# Substitutions in an antibody Fv against a HicA family toxin

How can an antibody grip a surface that mixes flexible, positively charged side chains with aromatic and aliphatic ones? Charged groups need partners when they leave water, while nonpolar groups need a close fit. This is the problem posed by the target, a bacterial HicA family toxin from a type II toxin-antitoxin system.

Target sequence: MKRKDLIRELEQMGCILIRHGARHDWYQNPKTKVSQPVPRHGEIKETLARHIIKTLKGENPRGGSNVNEAGDEPR

Starting Fv: VH: QITLKESGPTLVKPTQTLTLTCTVSGFSLTDYDVNWIRQPPGKALEWLGVILMKGNEVYNAAFMSRLTITKDNSKNQVVLTMNNMDPVDTATYYCARPLTEGEVILFGYWGQGTLVTVSS VL: DIQMTQSPSSLSASVGDRVTITCKASQDIDDSLAWYQQKPGKAPKLLIYDASTRATGVPDRFSGSGYGTDFTFTISSLQPEDIATYFCQQYIALPATFGQGTKLEIK

In silico complex, binder last:
């Protein structure tokens, strides 16, 4: 998967850039506060890209109180 | 010389809140992220979370509901707060700095660790 | 989560022996793998990062190799001070995850 296409998909989910690292950019879903590093490679391996998308979608929602910026609004 | 040192209570009762302080020296908290990692006796290390140099927090989803990491840059202190402690949370708790400014979860410098026992 | 499976869980070797420990990731992690040494009662010490790069001050007898899912850590000639638990860590994705460790003893 092209890195630019992965980033576009993350931004469409509402994810925001929270940290520039040396080899990775860190994105966070503000609704769930789940984060993932994204490599600066032009191509992202499909297994890693799928893992990043899956975890940032919030497929496994957190238990307990919801403290993210998005609040409790339905999707 | 880069140092990190964990401090706080060594015995906590079930349901209580754990508060640990990491005091750092030899680097600025505005220049490096600081992580918390724990090791249950005889088990693998578990990454808990990180407070980024600019103040954002990133948590392991497994602990996110009861974990808070904060810092005071001027005091060189990073604070871990974990609510509703259980005997399974008995572990040695470490704070760690990345190897370089550009790394976040590659741990080049570790505190000595502090054992926290959770029991009645 | 990306699982790190380490083998063997323990081993015993003589001074001067070549020691090999393996680490397998449940998915491709490129070269984002670190090896740590932990002596009893002590904090971990970073030995190898990026699968094969020795950290500053780490003796040449320690080496790492691998890419993707299969990684190897080697001590070329075991020394008495190498008694420790060794474990791998991936840092390509969150949460950071660690192998269960390999306890190394000198016989």
């Amino acid at each position: 998967m092209k890195r630019k296409d992965l980033i576009r998909e993350l931004e469409q989910m509402g994810c925001i850039l929270i940290r520039h690292g040396a080899r990775h950019d860190w994105y966070q879903n503000p609704k769930t506060k789940v984060s993932q590093p994204v490599p600066r490679h032009g191509e992202i391996k499909e297994t890693l890209a799928r893992h990043i998308i899956k975890t940032l979608k919030g497929e496994n929602p957190r238990g307990g109180s919801n403290v993210n910026e998005a609040g409790d609004e339905p999707r | 010389q880069i140092t990190l040192k964990e401090s706080g209570p060594t015995l906590v009762k079930p349901t209580q809140t754990l508060t640990l302080t990491c005091t750092v020296s030899g680097f600025s908290l505005t220049d490096y992220d600081v992580n918390w990692i724990r090791q249950p006796p005889g088990k693998a290390l578990e990454w808990l979370g990180v407070i980024l140099m600019k103040g954002n927090e990133v948590y392991n989803a497994a602990f996110m509901s009861r974990l808070t990491i904060t810092k005071d840059n001027s005091k060189n202190q990073v604070v871990l707060t974990m609510n509703n402690m259980d005997p399974v949370d008995t572990a040695t708790y470490y704070c760690a700095r990345p190897l370089t400014e550009g790394e976040v979860i590659l741990f080049g410098y570790w505190g000595q660790g502090t054992l926290v026992t959770v029991s009645s | 989560d990306i699982q790190m499976t380490q083998s063997p869980s323990s081993l015993s070797a003589s001074v001067g022996d070549r020691v090999t420990i393996t680490c397998k990731a449940s998915q491709d992690i490129d070269d984002s793998l670190a090896w740590y040494q932990q002596k009893p009662g002590k904090a971990p010490k970073l030995l190898i990062y990026d699968a094969s790069t020795r950290a500053t001050g780490v003796p040449d007898r320690f080496s790492g190799s691998g890419y993707g899912t299969d990684f190897t850590f080697t001590i070329s000639s075991l020394q008495p001070e190498d008694i420790a638990t060794y474990f791998c860590q991936q840092y390509i994705a969150l949460p950071a995850t660690f192998g269960q460790g390999t306890k190394l003893e000198i016989k």

All structures and outcomes here are computed, not measured. Numbering runs sequentially along each chain. Each round is built on and compared with the reference, the best design so far, and its substitutions carry forward only if it ranks better.

## Round 1: heavy-chain L to H at position 52

Heavy-chain L52 rests against target I18 and R19. What happens with H in its place?

Result: The variant ranks far worse. It has no reliably predicted binding arrangement, perhaps because a polar ring poorly matches I18 and the hydrocarbon stem of R19.

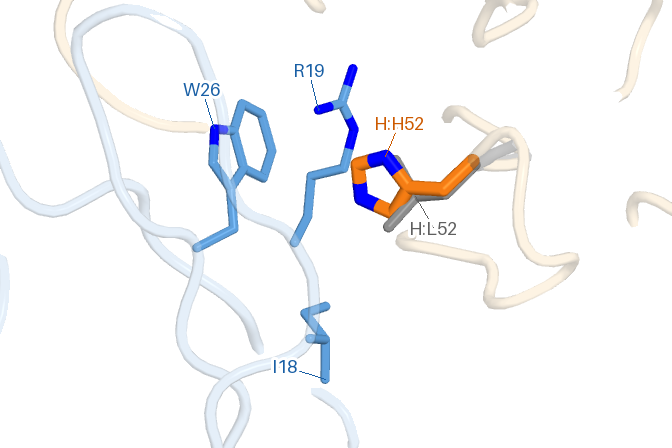
Heavy-chain L to H at position 52, overlaid on the reference pose, with the old side chain gray, the new one orange and target I18, R19 and W26 blue. Throughout, dashed lines are the polar contacts of just the one model drawn; only those that persist from model to model count as bonds in the text.

## Round 2: heavy-chain N to I at position 56, light-chain S to N at position 32

Heavy-chain N56 grazes target I18, and light-chain S32 has no consistent partner. How do I and N compare?

Result: The pair ranks better and becomes the reference. Heavy-chain I56 packs against target I18, while light-chain N32 brushes target R23 and H24. Added nonpolar contact is a plausible cause, though neither substitution is tested alone.

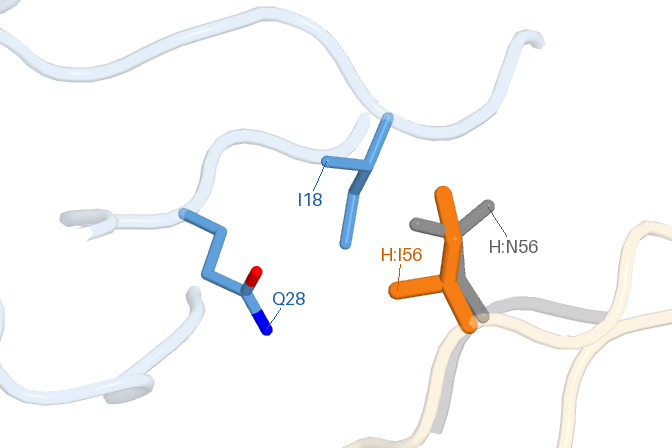
Heavy-chain N to I at position 56, with target I18 and Q28.

## Round 3: heavy-chain L to Y at position 52, light-chain N to R at position 32

Heavy-chain L52 meets target I18 and R19, and light-chain N32 skims target R23 and H24. What do Y and R do?

Result: They rank far worse, leaving the complex uncertain. Y may crowd its neighbours, or R may repel target R23.

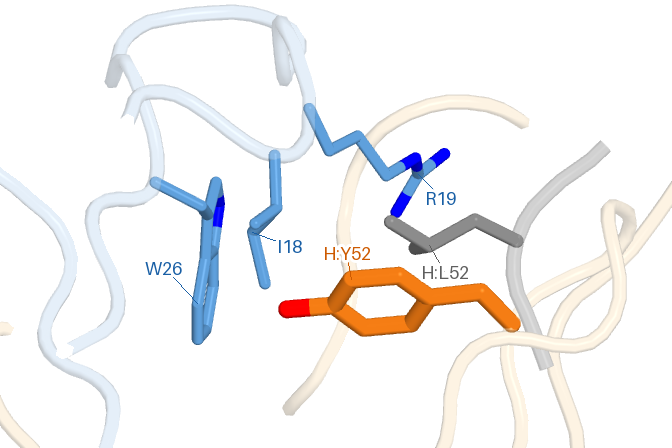
Heavy-chain L to Y at position 52, with target I18, R19 and W26.

## Round 4: heavy-chain E to S at position 57

Heavy-chain E57 forms a backbone hydrogen bond with target Q28. How does S fare?

Result: S ranks worse. Only a faint contact with Q28 remains, suggesting that side-chain identity can matter even to a bond involving the backbone.

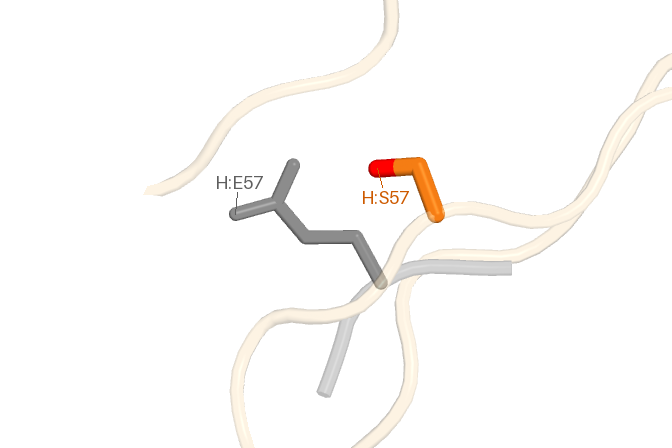
Heavy-chain E to S at position 57.

## Round 5: heavy-chain I to T at position 105, light-chain L to Y at position 94

Both original residues lie against target W26. Light-chain L94 also covers target S35, Q36 and P37, with backbone hydrogen bonds to Q36 and H51. What follows from T and Y?

Result: The design ranks far worse and cannot be placed with confidence. T may give up nonpolar contact and Y may be too bulky, but their effects cannot be separated.

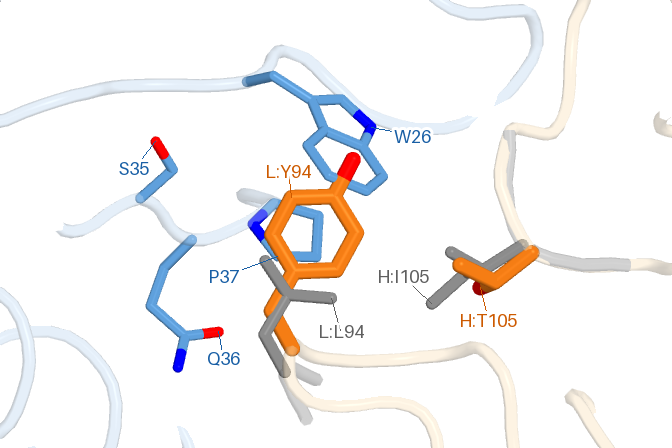
Light-chain L to Y at position 94 and heavy-chain I to T at position 105, overlaid on the reference pose, with target W26, S35, Q36 and P37.

## Round 6: light-chain D to S at position 30 and A to I at position 93

Light-chain D30 forms a salt bridge with target K45, while light-chain A93 just reaches target Q36, P37, L48 and H51. Where do S and I rank?

Result: They rank about the same, so the reference stands. Light-chain I93 packs against target L48 and H51, and light-chain I92 gains target H24 and P39. The salt bridge disappears, as do the heavy-chain M64 contact with target V34 and the light-chain L94 bond to target H51. Gains and losses may cancel.

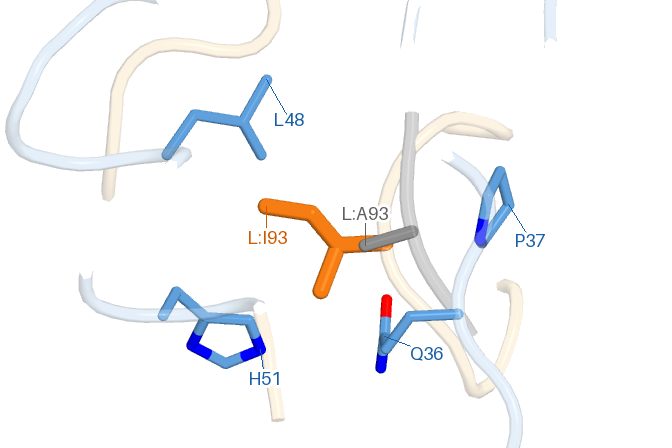
Light-chain A to I at position 93, with target Q36, P37, L48 and H51.

## Round 7: light-chain D to W at position 50 and I to V at position 92

Light-chain D50 pairs with the charge of target R23, and light-chain I92 leans on target L48. What is the effect of W and V?

Result: The ranking is essentially unchanged, and neither is kept. V still meets L48, and W lies against R23, possibly compensating for the lost salt bridge.

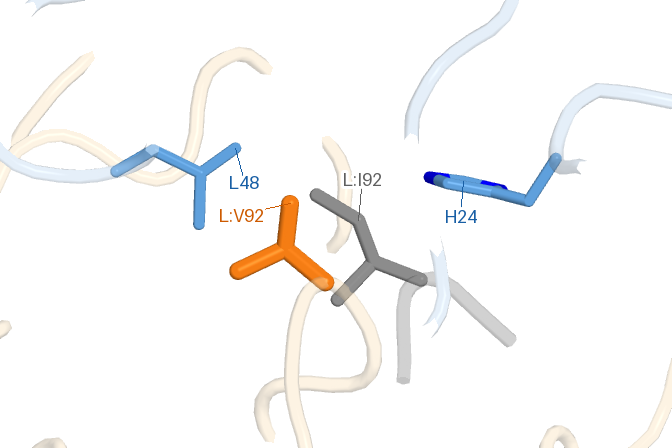
Light-chain I to V at position 92, with target H24 and L48.

## Round 8: light-chain D to S at position 50

What if light-chain D50, the salt-bridge partner of target R23, becomes a small, neutral S?

Result: This too ranks level with the reference. S scarcely reaches R23, so the bridge appears dispensable, perhaps because light-chain D31 also pairs with that residue.

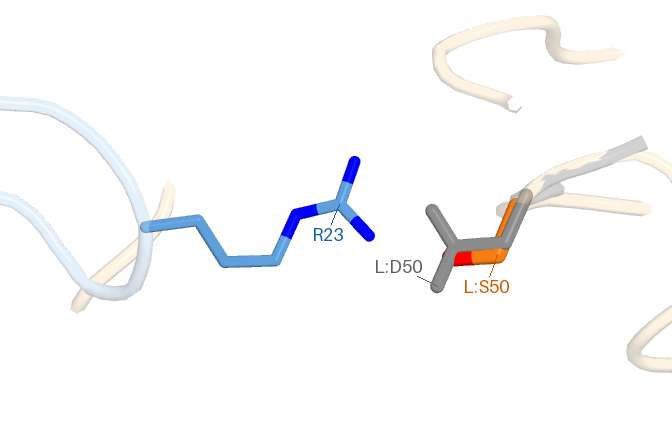
Light-chain D to S at position 50, with target R23.

## Round 9: heavy-chain V to Y at position 58 and E to S at position 103

Heavy-chain V58 sits against target S35, and heavy-chain E103 lightly contacts target R19. How do Y and S fare?

Result: Together they rank far worse, with no dependable pose. Crowding by Y is plausible, although losing a negative charge near R19 could contribute.

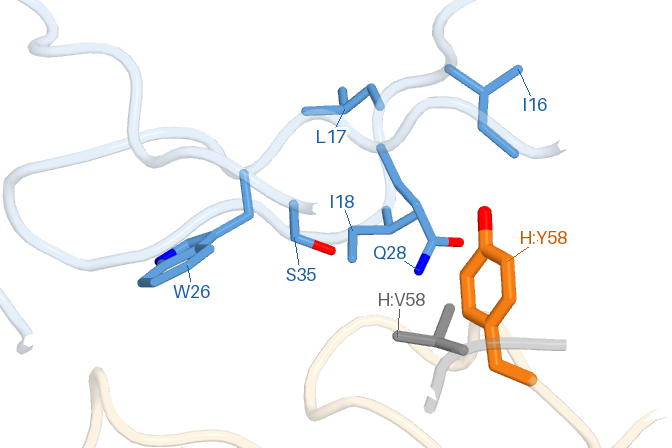
Heavy-chain V to Y at position 58, with target residues including I18, W26, Q28 and S35.

## Round 10: heavy-chain D to P at position 33

Heavy-chain D33 makes a salt bridge with target R19. What does P change?

Result: The variant ranks worse. P has no lasting target contact, and the Fv sits differently. The lost charge pair or the backbone constraint of P could be responsible.

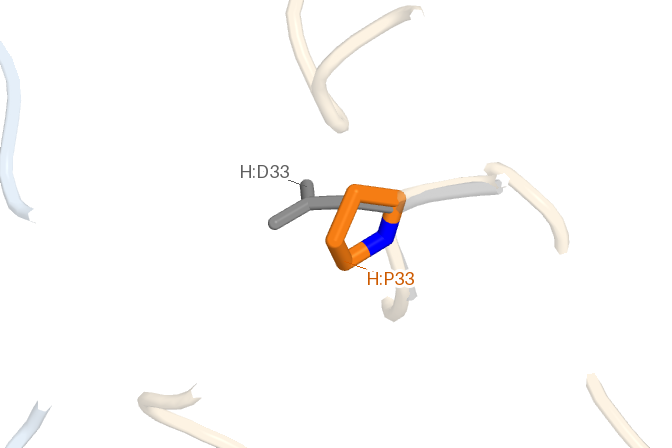
Heavy-chain D to P at position 33, with the reference Fv overlaid on the new pose.

## Round 11: light-chain I to S at position 92

Light-chain I92 packs against target L48. How does the smaller, polar S compare?

Result: It ranks about equal and is not kept. S only brushes target H24, P37 and L48, suggesting that the packing of I contributes little.

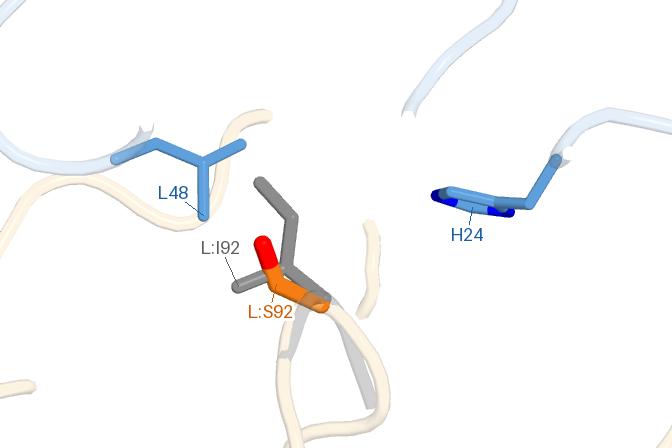
Light-chain I to S at position 92, with target H24 and L48.

## Round 12: heavy-chain V to L at position 58

Heavy-chain V58 contacts target S35. What does one more carbon do?

Result: L ranks worse. It packs against target W26 and S35, but heavy-chain L52 loses target I18, heavy-chain E57 loses its bond to target Q28, and light-chain L94 loses target P37. Extra bulk seems to displace neighbouring contacts, consistent with round 9.

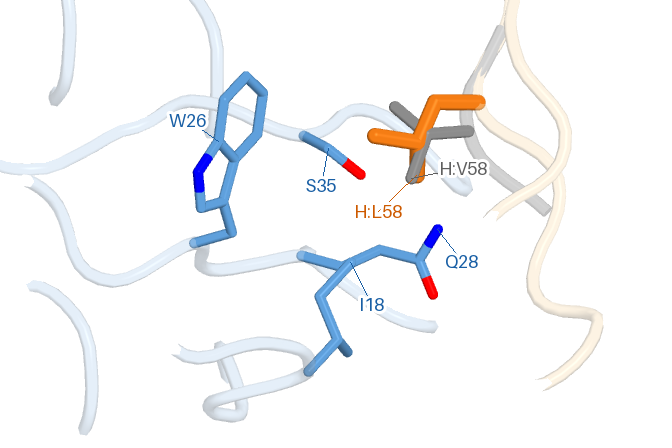
Heavy-chain V to L at position 58, with target I18, W26, Q28 and S35.

## Round 13: light-chain I to Q at position 92

What happens when light-chain I92, resting on target L48, becomes the longer, polar Q?

Result: Q ranks better and enters the reference. It keeps the L48 contact and adds a hydrogen bond to target H24. That bond probably explains the gain, since I, V and S do not form it.

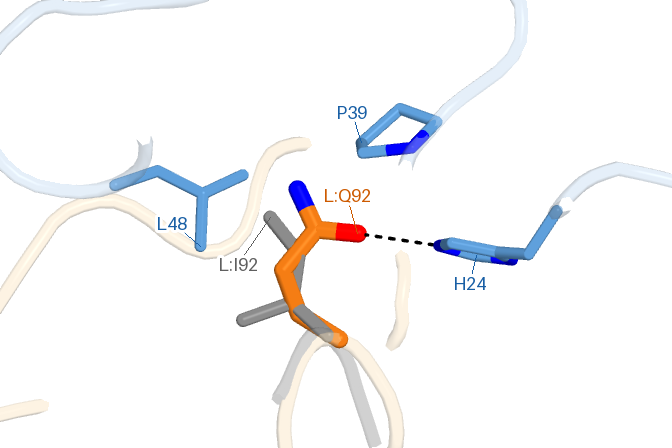
Light-chain I to Q at position 92, with target H24, P39 and L48.

## Round 14: heavy-chain G to A at position 102, light-chain L to Y at position 94

Heavy-chain G102 and target A22 share a backbone-to-backbone hydrogen bond. Light-chain L94 covers target W26 and S35 through P37, bonding to Q36 and H51. Where do A and Y rank?

Result: They rank far worse, and no trustworthy pose emerges. Y is suspect because round 5 shares it, but A could also disturb a loop shape that needs G.

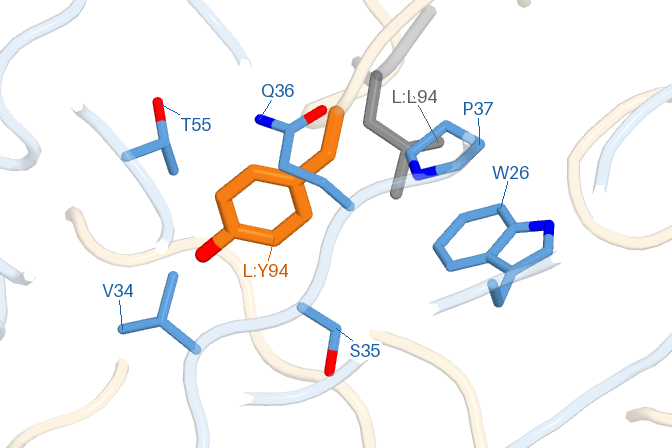
Light-chain L to Y at position 94, with target residues including W26, S35, Q36 and P37.

## Round 15: light-chain A to L at position 93

Light-chain A93 makes only glancing contact with target Q36, P37, L48 and H51. How does L fare?

Result: The design ranks better and becomes the reference. L packs against target helix residues L48, H51 and I52, probably filling space that A leaves open. The I in round 6 also reaches this helix, but its companion substitution prevents a direct comparison.

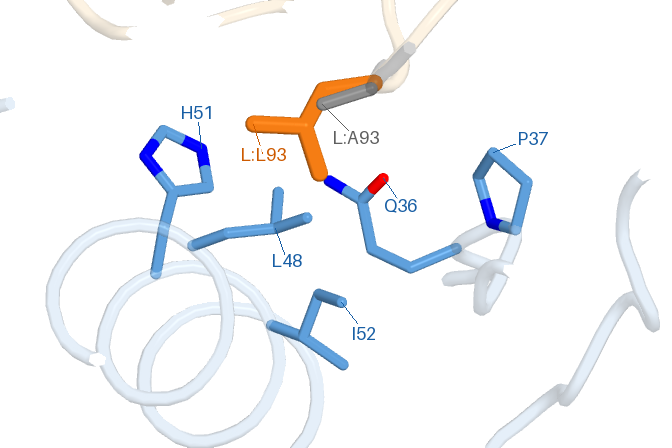
Light-chain A to L at position 93, with target Q36, P37, L48, H51 and I52.

## Round 16: heavy-chain V to F at position 50 and E to D at position 101

Heavy-chain V50 grazes target W26, and heavy-chain E101 has a backbone hydrogen bond with target R19. What do F and D bring?

Result: This pair ranks far worse. D keeps the bond and F packs against W26, but heavy-chain V58 loses its packing with W26, as does light-chain L94 with target Q36. F may crowd the interface, though an effect of D cannot be excluded.

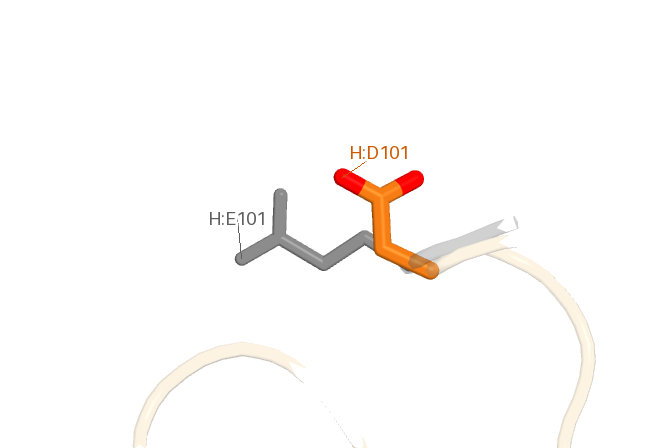
Heavy-chain E to D at position 101.

## Round 17: light-chain Q to V at position 92

Light-chain Q92 bonds to target H24 and lies against target L48. How does V compare?

Result: V ranks worse. It retains the packing but loses the hydrogen bond, supporting the inference that this bond sets Q apart.

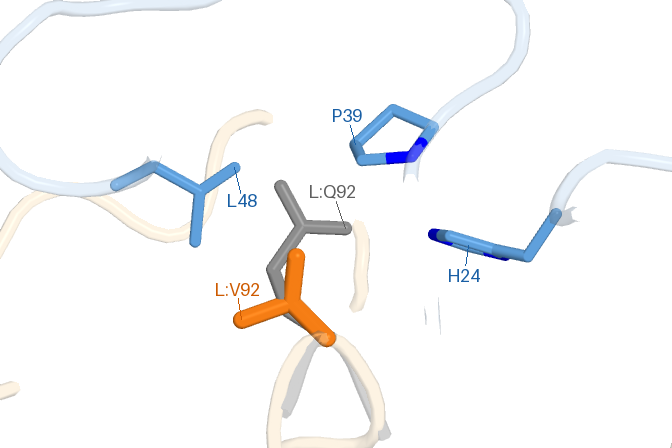
Light-chain Q to V at position 92, with target H24, P39 and L48.

## What this target wants from a binder

The best design is that of round 15, which ranks far better than the start and has a confidently predicted interface. It carries heavy-chain I56 and light-chain N32, Q92 and L93.

Final Fv: VH: QITLKESGPTLVKPTQTLTLTCTVSGFSLTDYDVNWIRQPPGKALEWLGVILMKGIEVYNAAFMSRLTITKDNSKNQVVLTMNNMDPVDTATYYCARPLTEGEVILFGYWGQGTLVTVSS VL: DIQMTQSPSSLSASVGDRVTITCKASQDIDDNLAWYQQKPGKAPKLLIYDASTRATGVPDRFSGSGYGTDFTFTISSLQPEDIATYFCQQYQLLPATFGQGTKLEIK

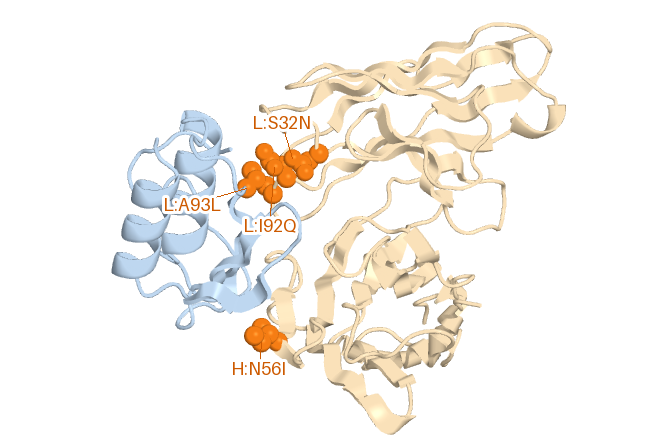
The final complex, with the target pale blue, the Fv pale orange and side chains that differ from the start as orange spheres.

On the target's strands, the predictions favor aliphatic side chains around I18, W26 and S35 through P37, supplied by heavy-chain L52, I56, V58, V104 and I105 and light-chain L94. Beside them, they favor acidic heavy-chain D33 facing target R19 and heavy-chain E57 bonding to target Q28.

At the target helix, they favor nonpolar light-chain L93, next to a Q92 that can hydrogen-bond to target H24. The salt bridge from light-chain position 50 appears optional.

The predictions disfavor H at heavy-chain position 52, P at 33, S at 57 and even modest extra bulk at 58. Large aromatics at heavy-chain positions 50, 52 and 58 or light-chain position 94 also look risky, although each appears only alongside another substitution.